# Shaping a minibinder for a Theionarchaea nucleotidyltransferase domain

The target was a nucleotidyltransferase domain-containing protein from unclassified Theionarchaea.

Target sequence: MDVLNEVTEQCRKALGKNLVSVVLFGSTARGLQDSRSDIDVLIVVEEEVDNNFFKDIWIDLLMNYGVKLDTIVMAKKDVVDNFNYFSPLFLSFALGITILFDEGFFEKEYFKFLGRLKEENIKYVEGGKVWDLQKISSEILQ

Starting binder: MDVIERLQEISDRLEARGSFKIDPDGKRGYYRLTPRNPSPNAWLLLSDEELQELQSLFREFRREYQ

The two are predicted to dock like this:
Amino acid sequence: MDVLNEVTEQCRKALGKNLVSVVLFGSTARGLQDSRSDIDVLIVVEEEVDNNFFKDIWIDLLMNYGVKLDTIVMAKKDVVDNFNYFSPLFLSFALGITILFDEGFFEKEYFKFLGRLKEENIKYVEGGKVWDLQKISSEILQ
Amino acid sequence: MDVIERLQEISDRLEARGSFKIDPDGKRGYYRLTPRNPSPNAWLLLSDEELQELQSLFREFRREYQ
């Protein structure tokens, strides 16, 4: 079993019905991971959980796979708010994600967000580079 | 036609257009969505019909493989 399936299985075991989605973002989600990269994971839950909930999972994954997880845990409401406010983290999801598990909620909100990006004049900044998301779409004719 | 094959067909069409790539993994039950040439414009090039088609295919994928 690879590390990504193990992340998902540990989340399922720990959260049960409280688990809504497991989503990779950052370089790993875009297939750019090297052996030393952290794995960036968004975990969506129905109801918020104790911060200690994931400590043993981090330790197990580091010991068994040599992989450090960077996790963000959010309830559904926080996901909707972040997409609506175009938070910098959530804007970066337009650069690519990997959906490891989803009950359907995250996909629905993500595609709504993508639709709204077509209507907004947003400049996105990553790594010192500025992206004009609306201007980029107008360059279809390349 | 299998949902994986349908996802591959739309992925090939979108990738040829310079939009993005879809990599479904039926054995692991997940899928990757990646803009072509690490450009965020990939998502902005989708028509409303294409967005609806993808949402329908991803619902079928979840039903069968997750």

All structures and binding changes here came from computational predictions, not measurements.

## The second strand and its surroundings

The first design changed binder threonine 34 to arginine and proline 35 to leucine, both in the second strand. Their original contacts were unknown because the starting binder could not be placed reliably on the target. The change was predicted to hurt binding. Placement stayed uncertain, leaving no structural explanation.

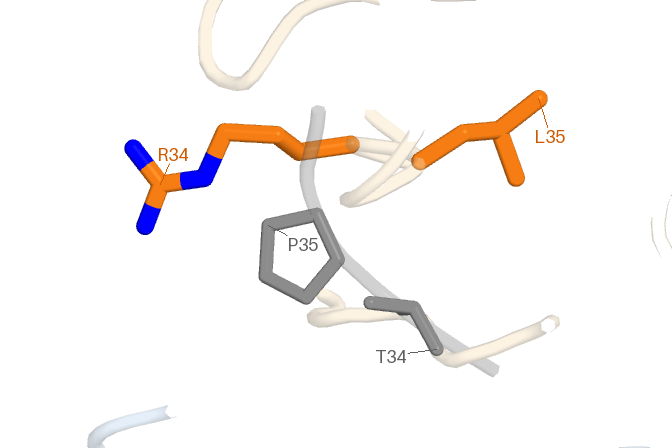
Threonine 34 to arginine and proline 35 to leucine, with old side chains gray and new ones orange; target residues, otherwise blue, are too distant to appear. In every panel, a dashed line is a polar contact in that particular model; a bond that most other predictions lack is treated as absent in the text.

Again from the start, threonine 34 and second-helix leucine 44, neither with known contacts, both became aspartate. This variant was predicted to bind worse. It too lacked a dependable placement.

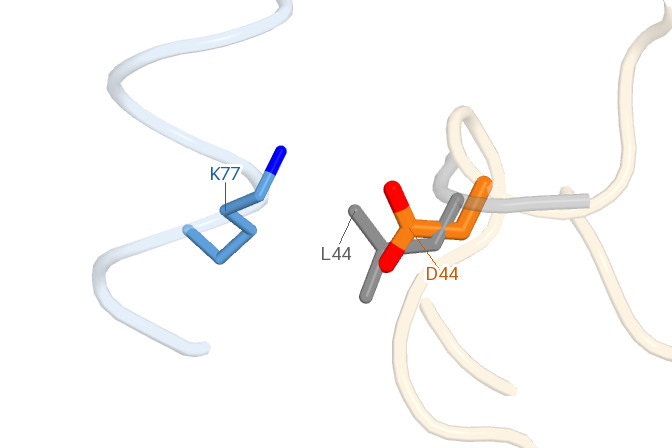
Leucine 44 to aspartate near target Lys77, with the old binder overlaid on the new pose.

Next came loop arginine 28 to glutamate and third-helix glutamine 55 to glutamate, their partners likewise unknown. Predicted binding went down against the starting design, with no trustworthy contacts to say why.

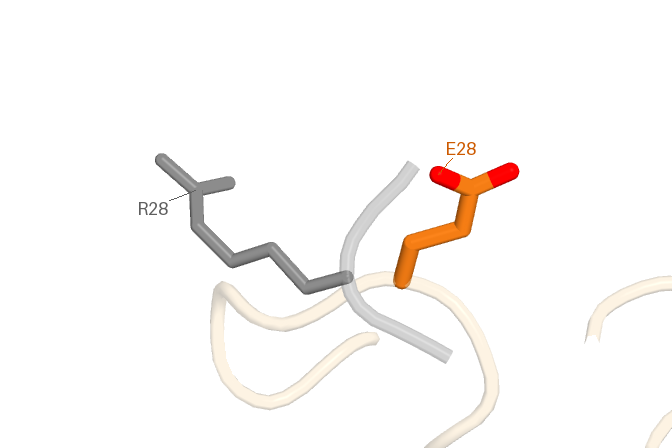
Arginine 28 to glutamate, overlaid on the new pose, with no target residue nearby.

Another design changed arginine 28 to serine and second-strand tyrosine 30 to alanine, also without established contacts. These edits made predicted binding far stronger, and both were carried forward. The binder now had a defined position, with Ala30 against target Leu100 and Ser28 grazing target Asn5. The new side chains may have let the strand settle beside the target's strand, though neither edit was tested alone.

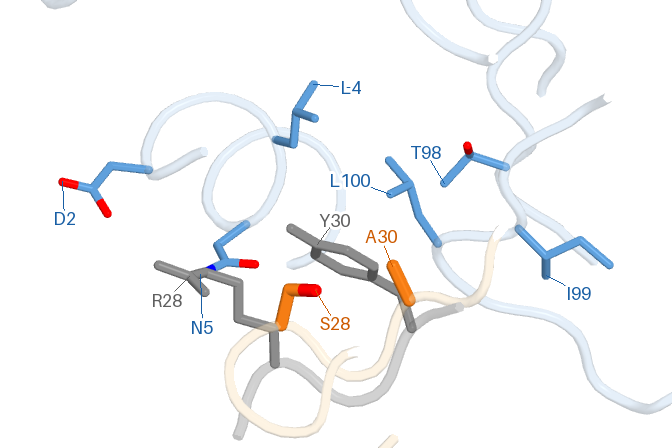
Tyrosine 30 to alanine and arginine 28 to serine, near target Asn5, Thr98, Ile99 and Leu100.

## The helices and the strand pairing

In the best design so far, third-helix Phe58 lay against target Glu107 and Phe111. The binder's terminal Gln66 touched target Phe101 and hydrogen-bonded with Arg12 and the backbone of Leu100 and Asp102. With phenylalanine 58 changed to asparagine and glutamine 66 to methionine, the modelled interface became far weaker. Reliable placement vanished, plausibly because aromatic packing and side-chain hydrogen bonds were removed together.

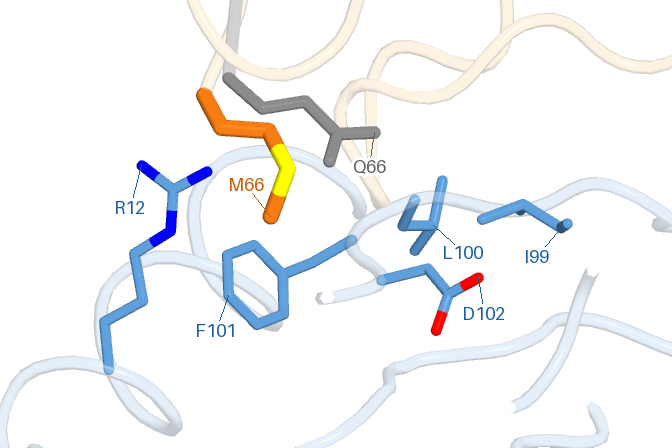
Glutamine 66 to methionine, overlaid on the earlier pose beside target Arg12, Leu100, Phe101 and Asp102.

The next edits were leucine 33 to isoleucine and leucine 45 to proline. Second-strand Leu33 paired its backbone with target Ile97 and touched both Ile97 and Tyr110, while second-helix Leu45 brushed target Lys118. On this prediction, the edits would make binding far weaker. The binder shifted: Ile33 kept the backbone bond but lost its packing against Ile97, and Pro45 met target Gln142. Proline, which lacks a backbone amide hydrogen, may have disturbed the helix.

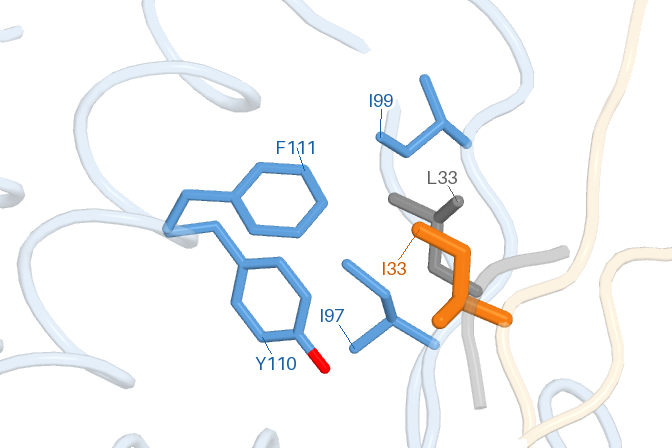
Leucine 33 to isoleucine among target Ile97, Ile99, Tyr110 and Phe111.

Leucine 33 to isoleucine was then paired with serine 39 to glutamate, at a loop position with no lasting target contact. The change hurt predicted binding badly. In a shifted pose, Ile33 kept the backbone bond and touched target Tyr110 and Phe111, while Glu39 found no partner. Isoleucine branches closer to the backbone than leucine and may have fitted poorly, although the added charge could also have mattered.

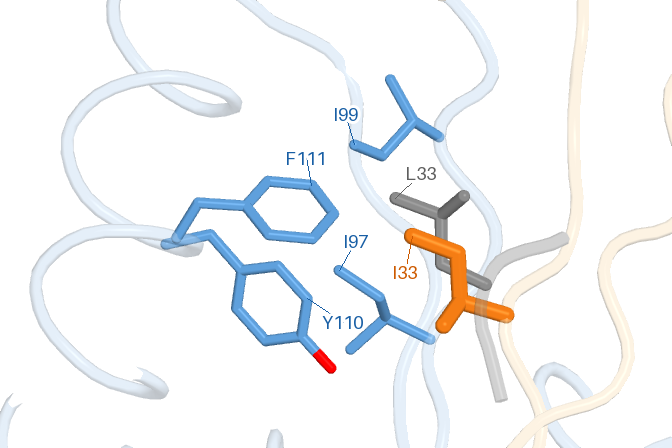
Leucine 33 to isoleucine beside target Ile97, Ile99, Tyr110 and Phe111.

Another design combined leucine 33 to phenylalanine with glycine 29 to alanine, where the same strand skimmed target Ile99 and Leu100. This variant was expected to bind far worse. It could not be positioned reliably; perhaps the extra bulk crowded the paired strands.

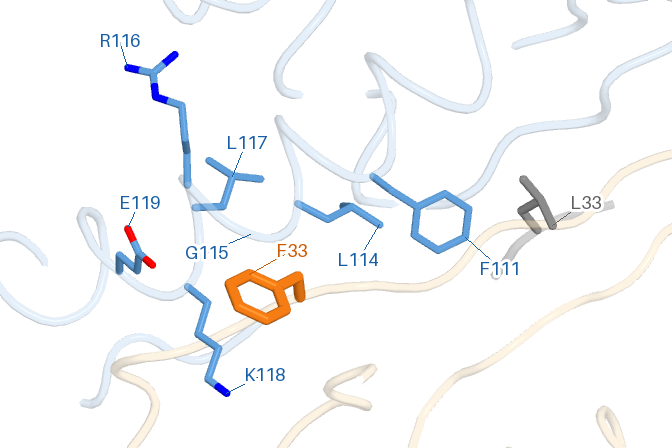
Leucine 33 to phenylalanine, overlaid on the earlier pose with target Phe111, Leu114, Leu117 and Lys118.

Second-helix tryptophan 43, resting on target Leu114 and Leu117, became phenylalanine, while third-helix arginine 63, without a regular partner, became glutamate. Predicted binding was about level with the best design so far, and neither edit was kept. Phe43 only grazed target Ala94 and Lys118, and Glu63 stayed free. The contacts did not explain why the lost packing cost so little.

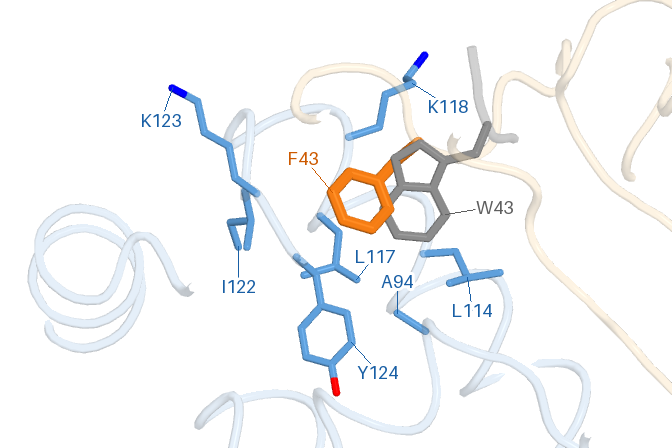
Tryptophan 43 to phenylalanine near target Ala94, Leu114, Leu117 and Lys118.

## The first strand, second helix and loops

In the binder's first strand, aspartate 23 became glutamate and proline 24 became valine. Neither original residue consistently touched the target. The edits made computed binding stronger and were carried forward. The new residues also stayed off the target, but the binder moved. Its Arg32 gained packing against target Ala29 and Thr98, and its Leu33 traded packing against target Ile97 and Tyr110 for Phe111. Valine suits strands better than proline, so an indirect effect through the fold was plausible.

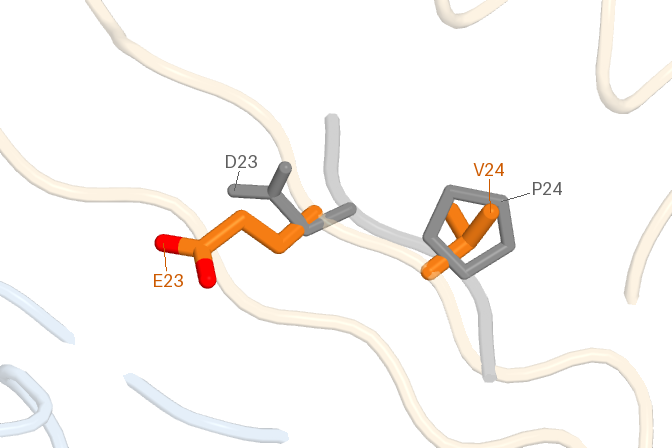
Aspartate 23 to glutamate and proline 24 to valine, with no target residue close enough to show.

On this background, leucine 33 to isoleucine was combined with tryptophan 43 to phenylalanine. Leu33 still paired with target Ile97, while Trp43 now touched target Ala94, Leu95, Leu117 and Trp131 and hydrogen-bonded to the Ile122 backbone. Under these edits, the predicted interface became weaker. The pose shifted, with Ile33 touching target Tyr110 and Phe111 and Phe43 retaining only Leu117. Phenylalanine's smaller ring, lacking a hydrogen-bond donor, may have contributed, although it had been tolerated earlier.

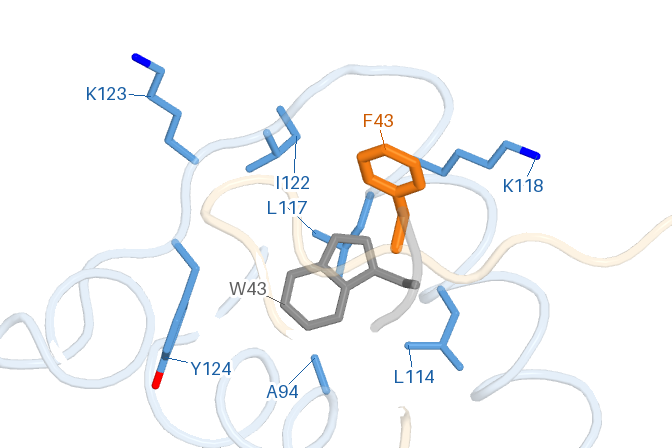
Tryptophan 43 to phenylalanine beside target Ala94, Leu117 and Ile122.

Two loop edits followed, proline 38 to asparagine and serine 47 to aspartate, at positions lightly touching target Glu126 and Lys118, respectively. According to the prediction, they would weaken binding greatly. Asn38 had no stable partner, and Asp47 still only brushed Lys118 despite its opposite charge. Binder Trp43 also lost target Leu95. Removing the rigid proline may have loosened the approach to the second helix.

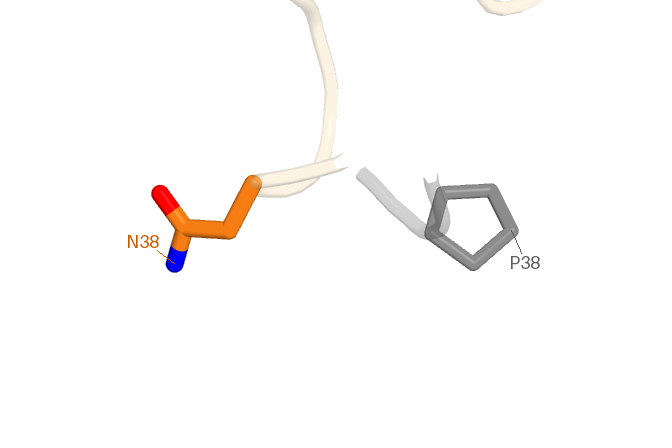
Proline 38 to asparagine, overlaid on the new pose, with no target residue in range.

## The third helix

Binder arginine 59 became leucine and arginine 62 became tyrosine. Arg59 had made a backbone hydrogen bond to target Glu107, while Arg62 formed a salt bridge with that glutamate and lay against target Glu103 and Gly104. The change was predicted to hurt binding severely. The binder no longer settled reliably, suggesting that this acidic patch favored positive partners.

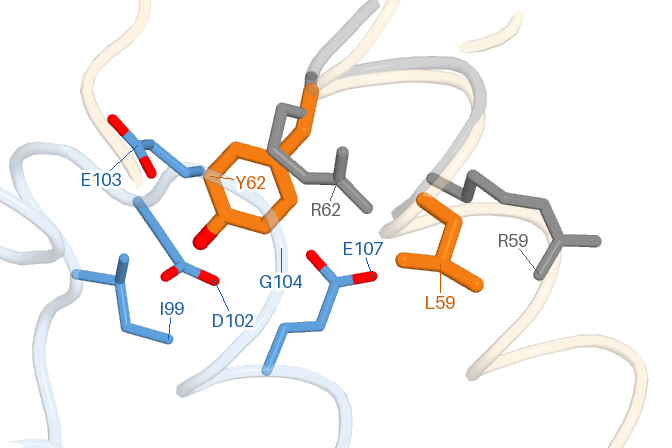
Arginine 59 to leucine and arginine 62 to tyrosine, overlaid on the earlier pose near target Asp102, Glu103 and Glu107.

At the same two contacts, another design changed arginine 59 to glutamate and arginine 62 to tyrosine. This variant was modelled as binding far worse. Placement was again uncertain. Glutamate could have repelled the acidic patch, but both designs also removed Arg62, so the positions' contributions could not be separated.

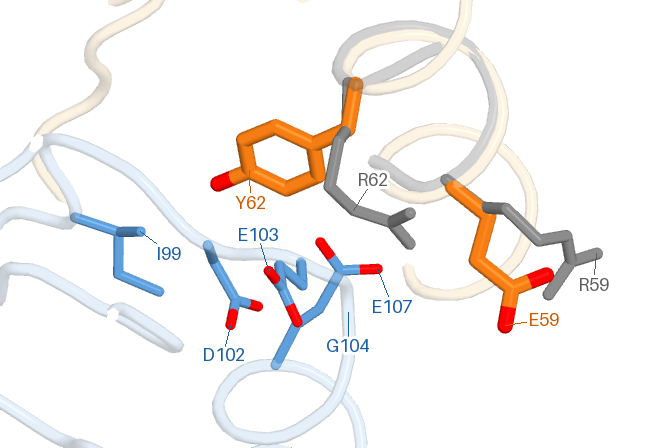
Arginine 59 to glutamate and arginine 62 to tyrosine, overlaid on the earlier pose near target Asp102, Glu103 and Glu107.

## Position 44 and the strands

First-strand phenylalanine 20, which touched target Leu114, became tyrosine, and leucine 44, which lay against target Asn121 and Lys123, became lysine. Predicted binding fell far below the best design so far. Tyr20 lost steady contact, while Lys44 touched target Lys118 and hydrogen-bonded to the backbone of Lys118 and Glu120. Tyrosine's hydroxyl may have suited the hydrophobic surface poorly, though either edit could have been responsible.

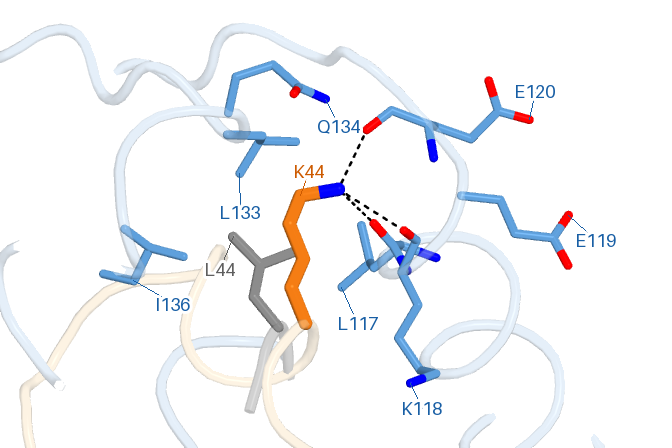
Leucine 44 to lysine near target Leu117, Lys118 and Glu120.

Alanine 30, resting against target Leu100, became tryptophan, while leucine 44, beside target Asn121 and Lys123, became arginine. These edits made predicted binding stronger and were kept. Trp30 covered target Thr98 and Leu100, and Arg44 lay along target Lys118 and hydrogen-bonded to Asn121. Together, these gains may have outweighed losses elsewhere, including binder Leu33's backbone bond to target Ile97. Tryptophan's fit also argued against a simple need for a small residue at position 30.

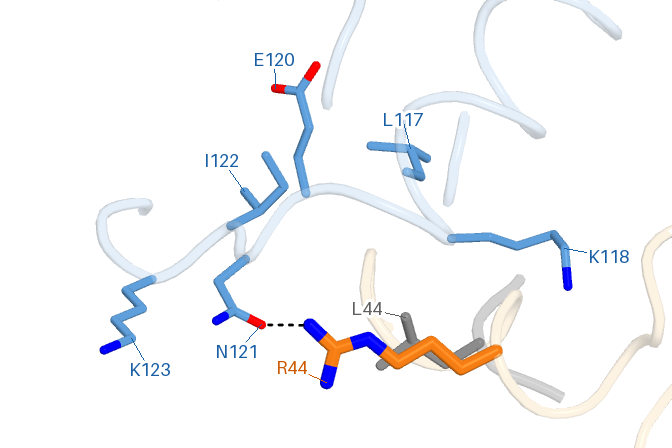
Leucine 44 to arginine near target Lys118, Asn121 and Lys123.

## The whole interface

That design was the best overall, with a confidently modelled interface and far stronger predicted binding than the start. It carried aspartate 23 to glutamate, proline 24 to valine, arginine 28 to serine, tyrosine 30 to tryptophan and leucine 44 to arginine.

Final binder: MDVIERLQEISDRLEARGSFKIEVDGKSGWYRLTPRNPSPNAWRLLSDEELQELQSLFREFRREYQ

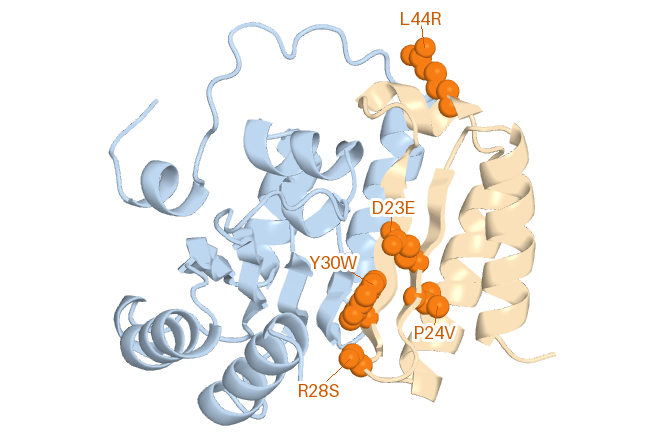
The final complex, with the target pale blue, the binder pale orange and side chains that differ from the start as orange spheres.

The predictions favored a binder strand running alongside the target's, with binder Tyr31 paired to the backbone of target Ile99, a broad tryptophan ring at 30 over target Thr98 and Leu100, and binder Arg32 reaching target Ala29 and Thr98. Hydrophobic binder residues Trp43, Leu51 and Phe58 covered the target surface around Ala94, Phe111 and Leu114.

Around that core, they favored complementary polar groups: binder Arg59 and Arg62 facing target Glu107, binder Asp48 facing target Lys118, and hydrogen bonds from binder Arg44 and Gln66 to target Asn121 and the Asp102 backbone, respectively.

They disfavored designs that replaced binder Leu33, removed Arg59 and Arg62, made positions 20 or 58 more polar, put proline at 45 or removed it from 38. Because every edit came with a partner, these cautions apply most firmly to the combinations tried.